Researcher: The target is a bacterial 4Fe-4S ferredoxin-type domain-containing protein: MTAKKRRPRHIAIINPDYCTGCNACIEVCPTDCIEEVDVKEAGLDGHGKFCEVRLADCIGCVQCVKMCPWEAIDMVNTDRVEEAYGLPSGSL

The starting nanobody, numbered sequentially along its chain, is: QVQLQESGGGLVQPGGSLRLSCAASGDISKFHADGWYRQSPGKQRELVATIFSYGDTYHVYSVKGRFTISRENAKNAWYLQMNSLKPEDTGVYYCHAVDYYLRSSWGQGTQVTVSS

In silico complex, binder last:
């Protein structure tokens, strides 16, 4: 049985400007909520990939922050994220 | 700085459909979430729908089942398909984007009027 999702006080957001796509954070995520994103837009083929967090599945455990050698991951207050996206309180 | 431009608004009869488009001047892969807001006369601007970069969507209760948000990365655009329109849906619709630093970008708005 999967554990009941808790609403974390803070969730992880990965900064694509610092992320190298090394995937270290994917290996440590206990909910497997971190995915590779392929950047294939015209004139945007820099490093080609970065990682992002599926926000609704993040439990706020901070393991990805500890693992990232590039300091590309911030823990952000969940209420602030909901407000920025216009989501109802408790959505994440 | 990415600029957003709405299109597809207009006058439509109740029960009709419209498709709104938001075109971005830059790469939308840098947006964590894209969305649509609306502002009815005399009311605060309110969220209508959000689509996350990973594909999940959220629609507010009043439009669920009638409106569908979608995103086309290849065209640097996202859309709001509005079906079964009601007079209550009248307002100015704004496209909105939030990047991974939680910085917002807004369009200038497009008028949607639902009236017989």
């Amino acid at each position: 049985m999967t554990a009941k999702k808790r609403r974390p006080r803070h969730i992880a957001i990965i900064n694509p400007d610092y992320c190298t796509g090394c995937n270290a954070c994917i290996e440590v995520c206990p909910t497997d909520c971190i995915e590779e994103v392929d950047v294939k837009e015209a004139g945007l083929d820099g490093h080609g990939k970065f990682c992002e967090v599926r926000l609704a599945d993040c439990i706020g455990c901070v393991q990805c922050v500890k693992m990232c050698p590039w300091e590309a991951i911030d823990m952000v207050n969940t209420d602030r994220v909901e407000e920025a996206y216009g989501l109802p309180s408790g959505s994440l | 700085q990415v600029q957003l431009q709405e299109s597809g608004g207009g006058l439509v009869q109740p029960g009709g459909s419209l498709r709104l488009s938001c075109a971005a001047s830059g790469d939308i892969s840098k947006f964590h979430a894209d969305g649509w807001y609306r502002q009815s006369p005399g009311k605060q601007r309110e969220l209508v729908a959000t689509i996350f970069s990973y594909g999940d969507t959220y629609h507010v209760y009043s439009v669920k089942g009638r409106f569908t948000i979608s995103r086309e990365n290849a065209k640097n655009a996202w859309y709001l398909q509005m079906n079964s329109l009601k007079p209550e849906d009248t307002g100015v619709y704004y496209c909105h984007a939030v990047d991974y630093y939680l910085r917002s970008s807004w369009g200038q708005g497009t008028q949607v009027t639902v009236s017989s």

Modeller: Every structure and outcome here is computed rather than measured, so treat each as a plausible guess.

Researcher: Will Asp27→Glu with Leu102→Lys let the binder engage the target more strongly?

Modeller: No, about as strongly by prediction, so the starting design remains the current lead. Position 102 loses its packing against target Arg80, Val81, Ala84 and Tyr85, while position 27 escapes the like charge of target Glu41. The pose shifts, and gains and losses may cancel.

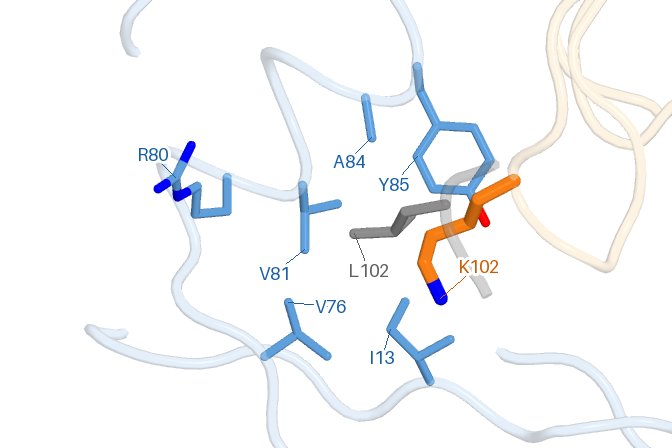
Leu102→Lys near target Arg80, Val81, Ala84 and Tyr85, with the old side chain gray, the new one orange and target residues blue. Throughout, dashed lines are the polar contacts of just the one model drawn; the discussion ignores those that don't recur across predictions.

Researcher: Evaluate Tyr58→Pro: better binder, worse binder, or equivalent?

Modeller: A worse binder, as modelled. Tyr58 in CDR2 rests against target Leu87 and Pro88, and the mutant has no reliable placement. Proline probably cannot cover that nonpolar patch as the aromatic ring does.

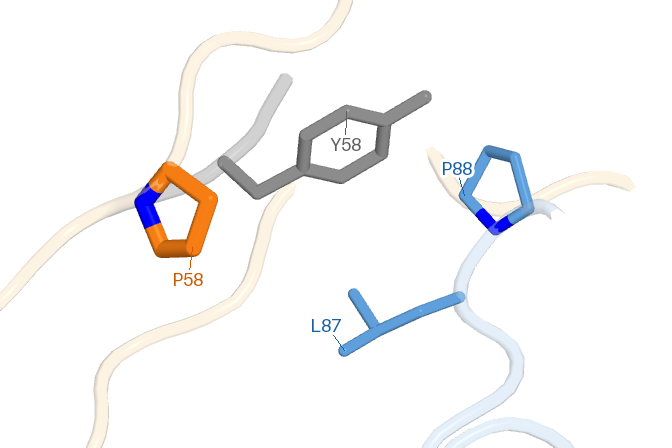
Tyr58→Pro beside target Leu87 and Pro88.

Researcher: Is the Val98→Pro mutant a stronger binder than the current lead?

Modeller: Yes, predicted stronger, and it becomes the current lead. This CDR3 position still contacts target Ala84 and Tyr85, so proline may help by stiffening the loop. Elsewhere, binder Thr50 gains a hydrogen bond to the Tyr85 backbone, and binder Asp27 leaves target Glu41.

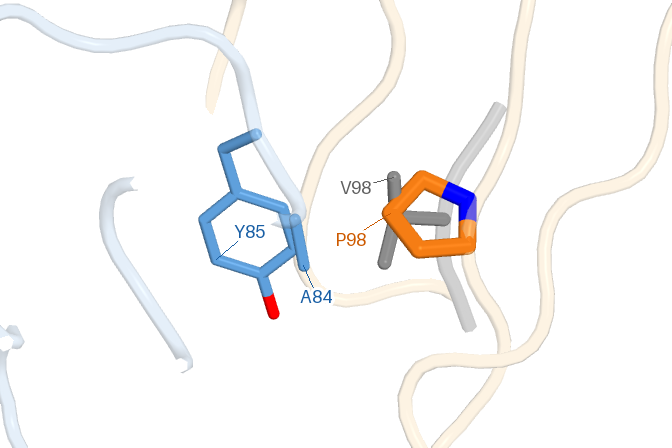
Val98→Pro beside target Ala84 and Tyr85.

Researcher: Will Asp56→Lys with Tyr101→Phe make the binder hold more strongly?

Modeller: No, less strongly in the prediction. Asp56 in CDR2 loses its salt bridge to target Arg54, and lysine only grazes target Ala56. Position 101 in CDR3 makes little contact either way. The charge reversal is the likelier cause, though it is not isolated.

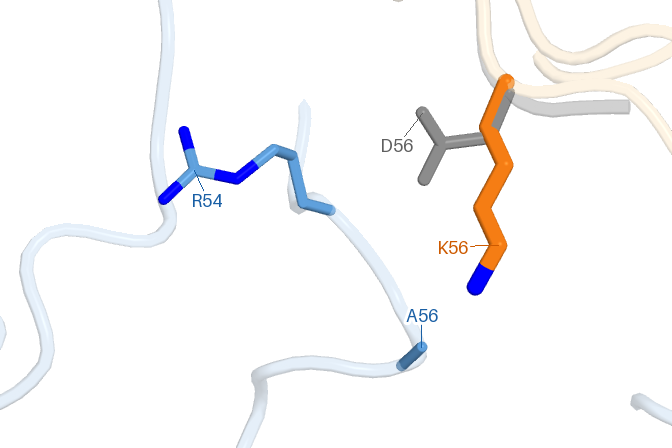
Asp56→Lys near target Arg54 and Ala56.

Researcher: Evaluate Leu102→Ile: better, worse, or equivalent?

Modeller: Predicted far worse. Leu102 in CDR3 lies against target Arg80, Val81 and Ala84, while isoleucine yields no dependable pose. Lysine is tolerated in the earlier pair, so lost packing alone does not explain this. Branching next to the backbone might disturb the loop.

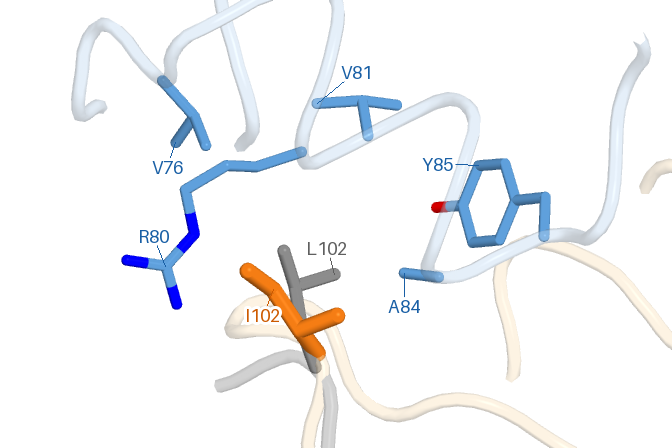
Leu102→Ile near target Arg80, Val81 and Ala84.

Researcher: Is the Ser53→Arg mutant stronger than the current lead?

Modeller: No, modelled as weaker. Ser53 in CDR2 hydrogen-bonds to target Glu52. Arginine makes a salt bridge there and reaches target Val37 and Phe50, although binder Lys30 loses target Pro16. The contacts look richer and do not readily explain the decline.

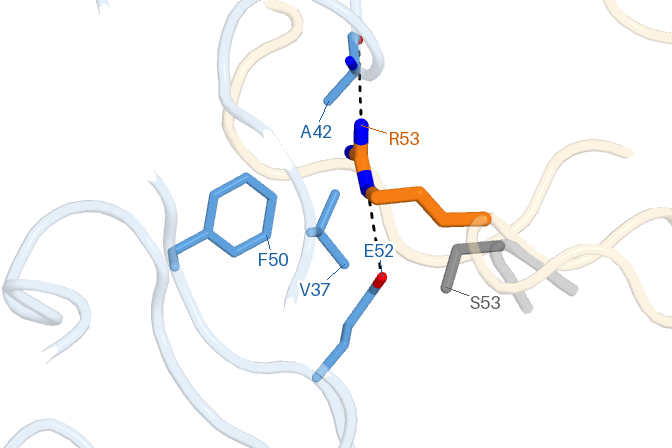
Ser53→Arg near target Val37, Phe50 and Glu52.

Researcher: Will Asp27→Phe with Tyr58→His strengthen the binder's hold?

Modeller: No, it is expected to be far weaker, with no trustworthy pose. Asp27 in CDR1 only brushes target Val39, whereas Tyr58 covers target Leu87 and Pro88. A smaller, more polar histidine may suit that patch poorly, but either replacement could be responsible.

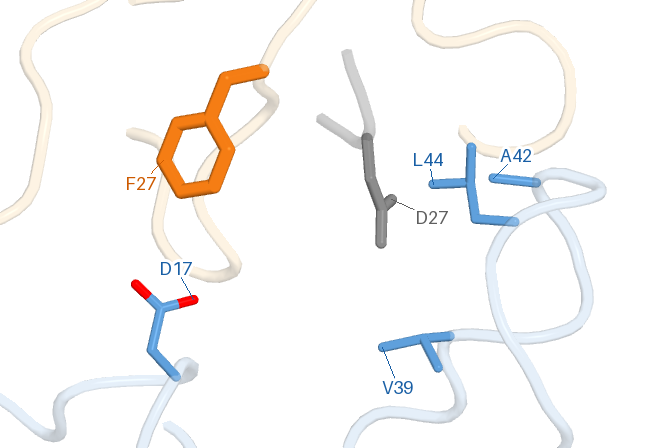
Asp27→Phe, laid onto the earlier design's pose, near target Val39, Ala42 and Leu44.

Researcher: How does Phe52→Tyr rate: better, worse, or equivalent?

Modeller: Far worse, by prediction. Phe52 in CDR2 nestles among target Leu55, Tyr85 and Leu87, and the mutant cannot be placed with confidence. Burying an added hydroxyl in that largely hydrophobic site is probably costly.

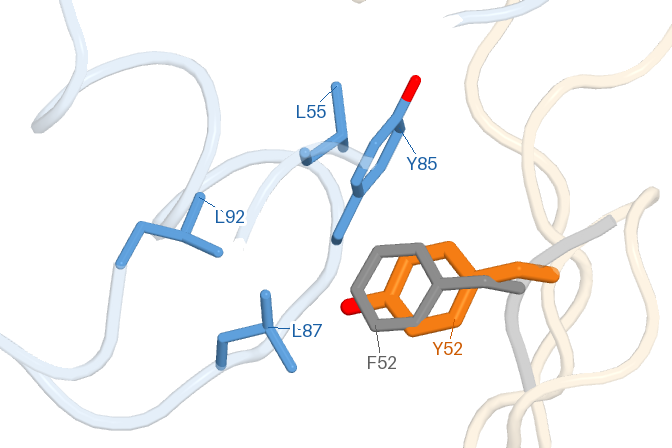
Phe52→Tyr among target Leu55, Tyr85 and Leu87.

Researcher: Is the mutant with Ser29→Arg and Tyr100→Ser a stronger binder?

Modeller: No, predicted far weaker, and its pose is uncertain. Ser29 in CDR1 only skims the target, but Tyr100 in CDR3 lies along target Ile13 through Pro16 and hydrogen-bonds to target Asp74. Serine probably cannot span that surface, though the bulky arginine may also contribute.

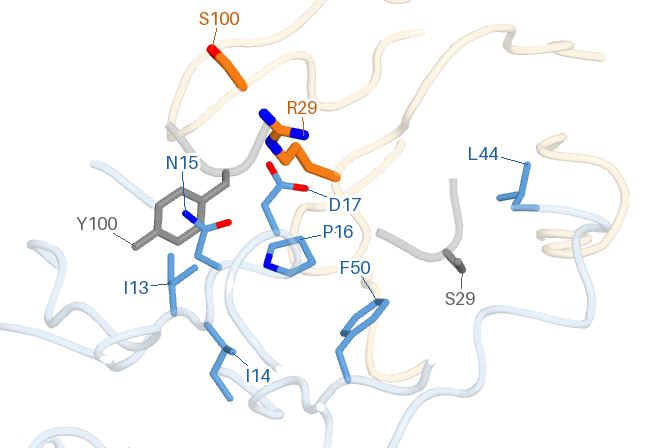
Tyr100→Ser and Ser29→Arg, laid onto the earlier design's pose, with target Ile13 through Asp17 and Phe50.

Researcher: Will His32→Trp let the binder engage more strongly?

Modeller: No, far less strongly as computed. His32 in CDR1 hydrogen-bonds to the backbone of target Val53 and touches target Leu55. Tryptophan gives no convincing pose, perhaps because its larger ring cannot fit while keeping that bond.

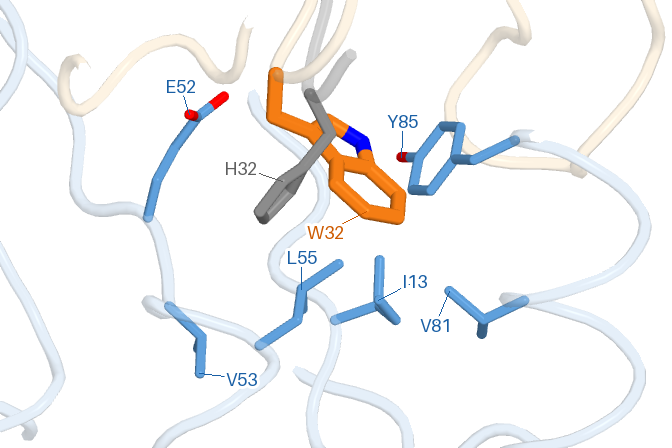
His32→Trp near target Val53, Leu55 and Tyr85.

Researcher: Evaluate Ser29→Thr with Lys30→Leu: better, worse, or equivalent?

Modeller: A worse binder in the prediction. In CDR1, Thr29 makes no lasting contact, and Leu30 keeps target Phe50 but loses target Pro16. Lysine's longer reach may matter, although the two effects cannot be separated.

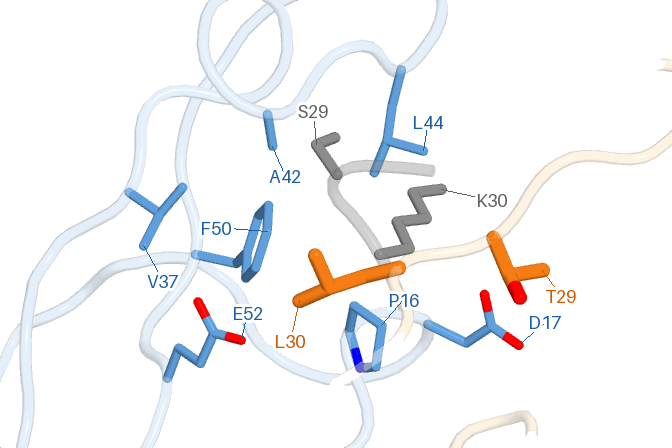
Lys30→Leu and Ser29→Thr near target Pro16, Val37 and Phe50.

Researcher: Is the mutant with Asp56→Tyr and Tyr100→Leu stronger than the current lead?

Modeller: No, modelled as far weaker, without a reliable pose. It removes both the charge that pairs with target Arg54 and the tyrosine that bonds to target Asp74. Leucine is hydrophobic but offers neither a flat ring nor a hydroxyl. Either loss could matter.

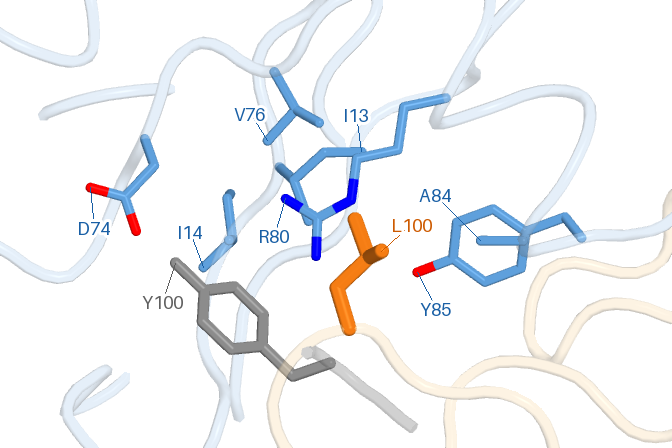
Tyr100→Leu near target Ile13, Ile14 and Asp74.

Researcher: Will Tyr58→Asp make the binder engage more strongly?

Modeller: No, far less strongly by prediction, and no clear pose emerges. A short, charged side chain replaces the ring lying on target Leu87 and Pro88. Along with the proline and histidine mutants, this suggests the patch prefers broad, mostly nonpolar cover.

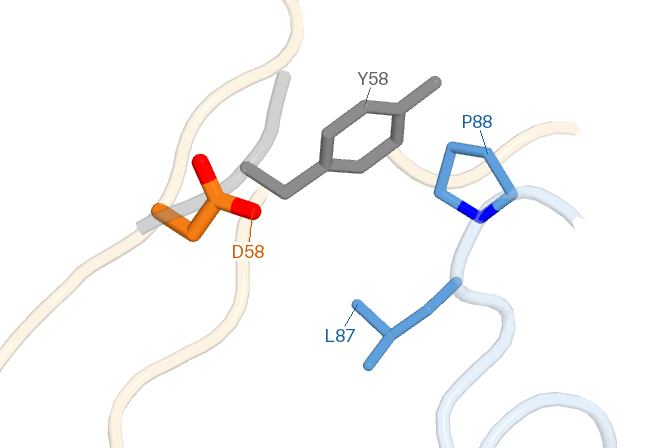
Tyr58→Asp beside target Leu87 and Pro88.

Researcher: Is Phe52→Gly better, worse, or equivalent?

Modeller: Predicted far worse, with no settled placement. Glycine removes the side chain between target Leu55, Tyr85 and Leu87, probably leaving a cavity and loosening CDR2.

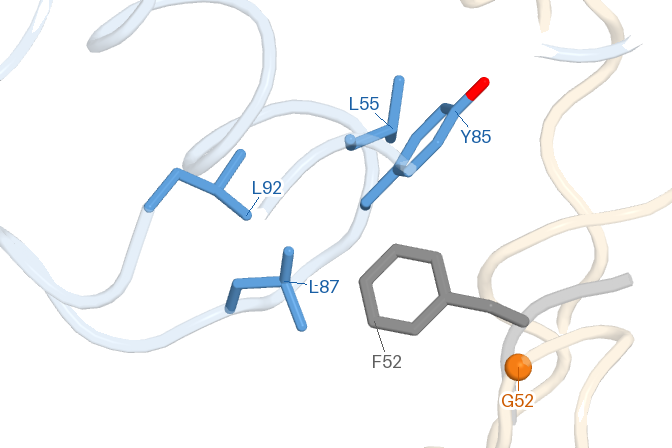
Phe52→Gly among target Leu55, Tyr85 and Leu87.

Researcher: Is the mutant with Asp34→Asn and Phe52→Met a stronger binder?

Modeller: Yes, computed to be stronger, and both replacements join the current lead. Met52 keeps contact with target Tyr85 and Leu87, and binder Thr50 gains a hydrogen bond to the backbone of target Gly86. Flexible, nonpolar methionine may fit where tyrosine and glycine do not. Position 34 in CDR1 has no steady target contact either way, but removing its charge could help indirectly.

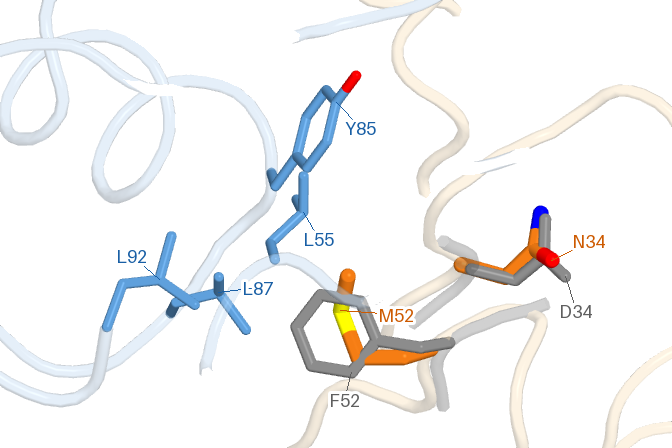
Phe52→Met and Asp34→Asn with target Leu55, Tyr85 and Leu87.

Researcher: Will Asp99→Asn with Leu102→Tyr let the binder engage more strongly?

Modeller: Yes, more strongly as modelled, and both CDR3 replacements carry forward. Asp99 only grazes target Tyr85, whereas Asn99 forms a backbone-to-backbone hydrogen bond with target Ala84. Tyr102 gives up leucine's packing and just brushes target Pro16. Meanwhile, binder Asp27, Asn73 and Asn76 engage target Lys40, so the gain may reflect a wider adjustment, attributable to neither replacement alone.

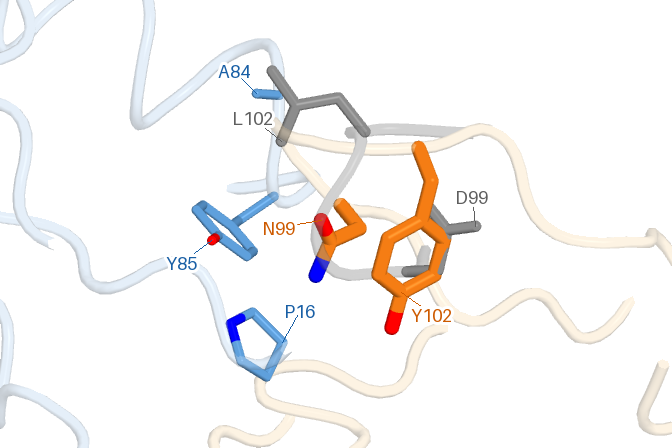
Leu102→Tyr and Asp99→Asn, with the old binder laid onto the new pose, near target Pro16, Ala84 and Tyr85.

Researcher: Evaluate Tyr54→Asp with Pro98→Ser: better, worse, or equivalent?

Modeller: Predicted worse, so the current lead stands. Asp54 in CDR2 gains a salt bridge with target Arg54 but loses tyrosine's hydrogen bond to the backbone of target Leu55. Ser98 adds a bond to the backbone of target Ala84. These gains may not repay losing the aromatic ring and proline's rigidity.

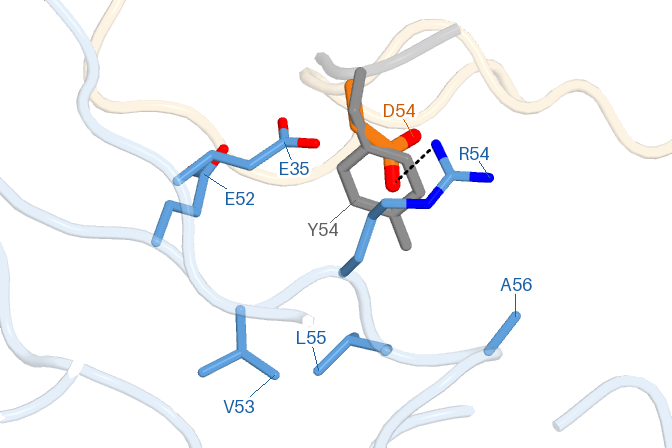
Tyr54→Asp near target Arg54 and Leu55.

Researcher: Which design is best overall?

Modeller: The one carrying Asp34→Asn, Phe52→Met, Val98→Pro, Asp99→Asn and Leu102→Tyr. It is predicted to bind far better than the start, with a confidently modelled interface.

Its sequence is: QVQLQESGGGLVQPGGSLRLSCAASGDISKFHANGWYRQSPGKQRELVATIMSYGDTYHVYSVKGRFTISRENAKNAWYLQMNSLKPEDTGVYYCHAPNYYYRSSWGQGTQVTVSS

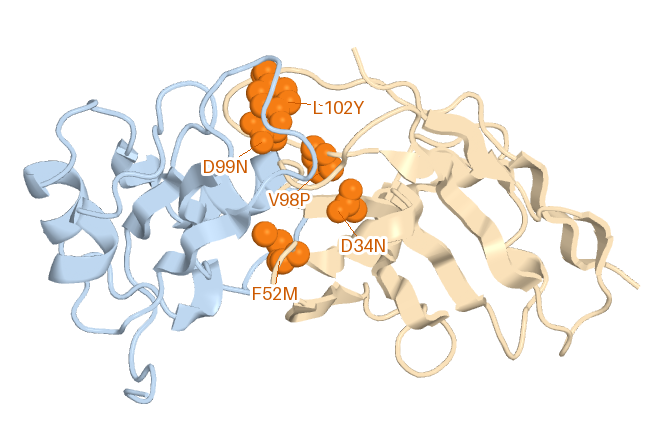
The whole final complex, with the target pale blue, the binder pale orange and side chains that differ from the start as orange spheres.

Researcher: What does this target want from a binder?

Modeller: The predictions favor nonpolar cover over target Leu55, Tyr85, Leu87 and Pro88. In the best design, binder Met52 sits against Leu55, Pro98 against Tyr85, and Leu47 and Tyr58 against Leu87 and Pro88. Two CDR3 aromatics extend the interface: Tyr100 now lies on target Val76, Ala84 and Tyr85, while Tyr101 takes over target Ile13 through Asn15 and Asp74.

They also favor hydrogen bonds to the target's backbone, from binder His32 to Val53, Thr50 to Gly86, Tyr54 to Leu55 and Asn99 to Ala84. Around these, a small Ser53 bonds to target Glu52, an acidic Asp27 pairs with target Lys40, and a long, basic Lys30 reaches target Pro16, Phe50 and Asp45.

On the binder, the predictions argue against tyrosine or glycine at 52, proline or aspartate at 58, tryptophan at 32, arginine at 53 and isoleucine at 102. Replacing Tyr100 also looks risky, though that evidence comes only from paired replacements. An added salt bridge is no guarantee of better predicted binding.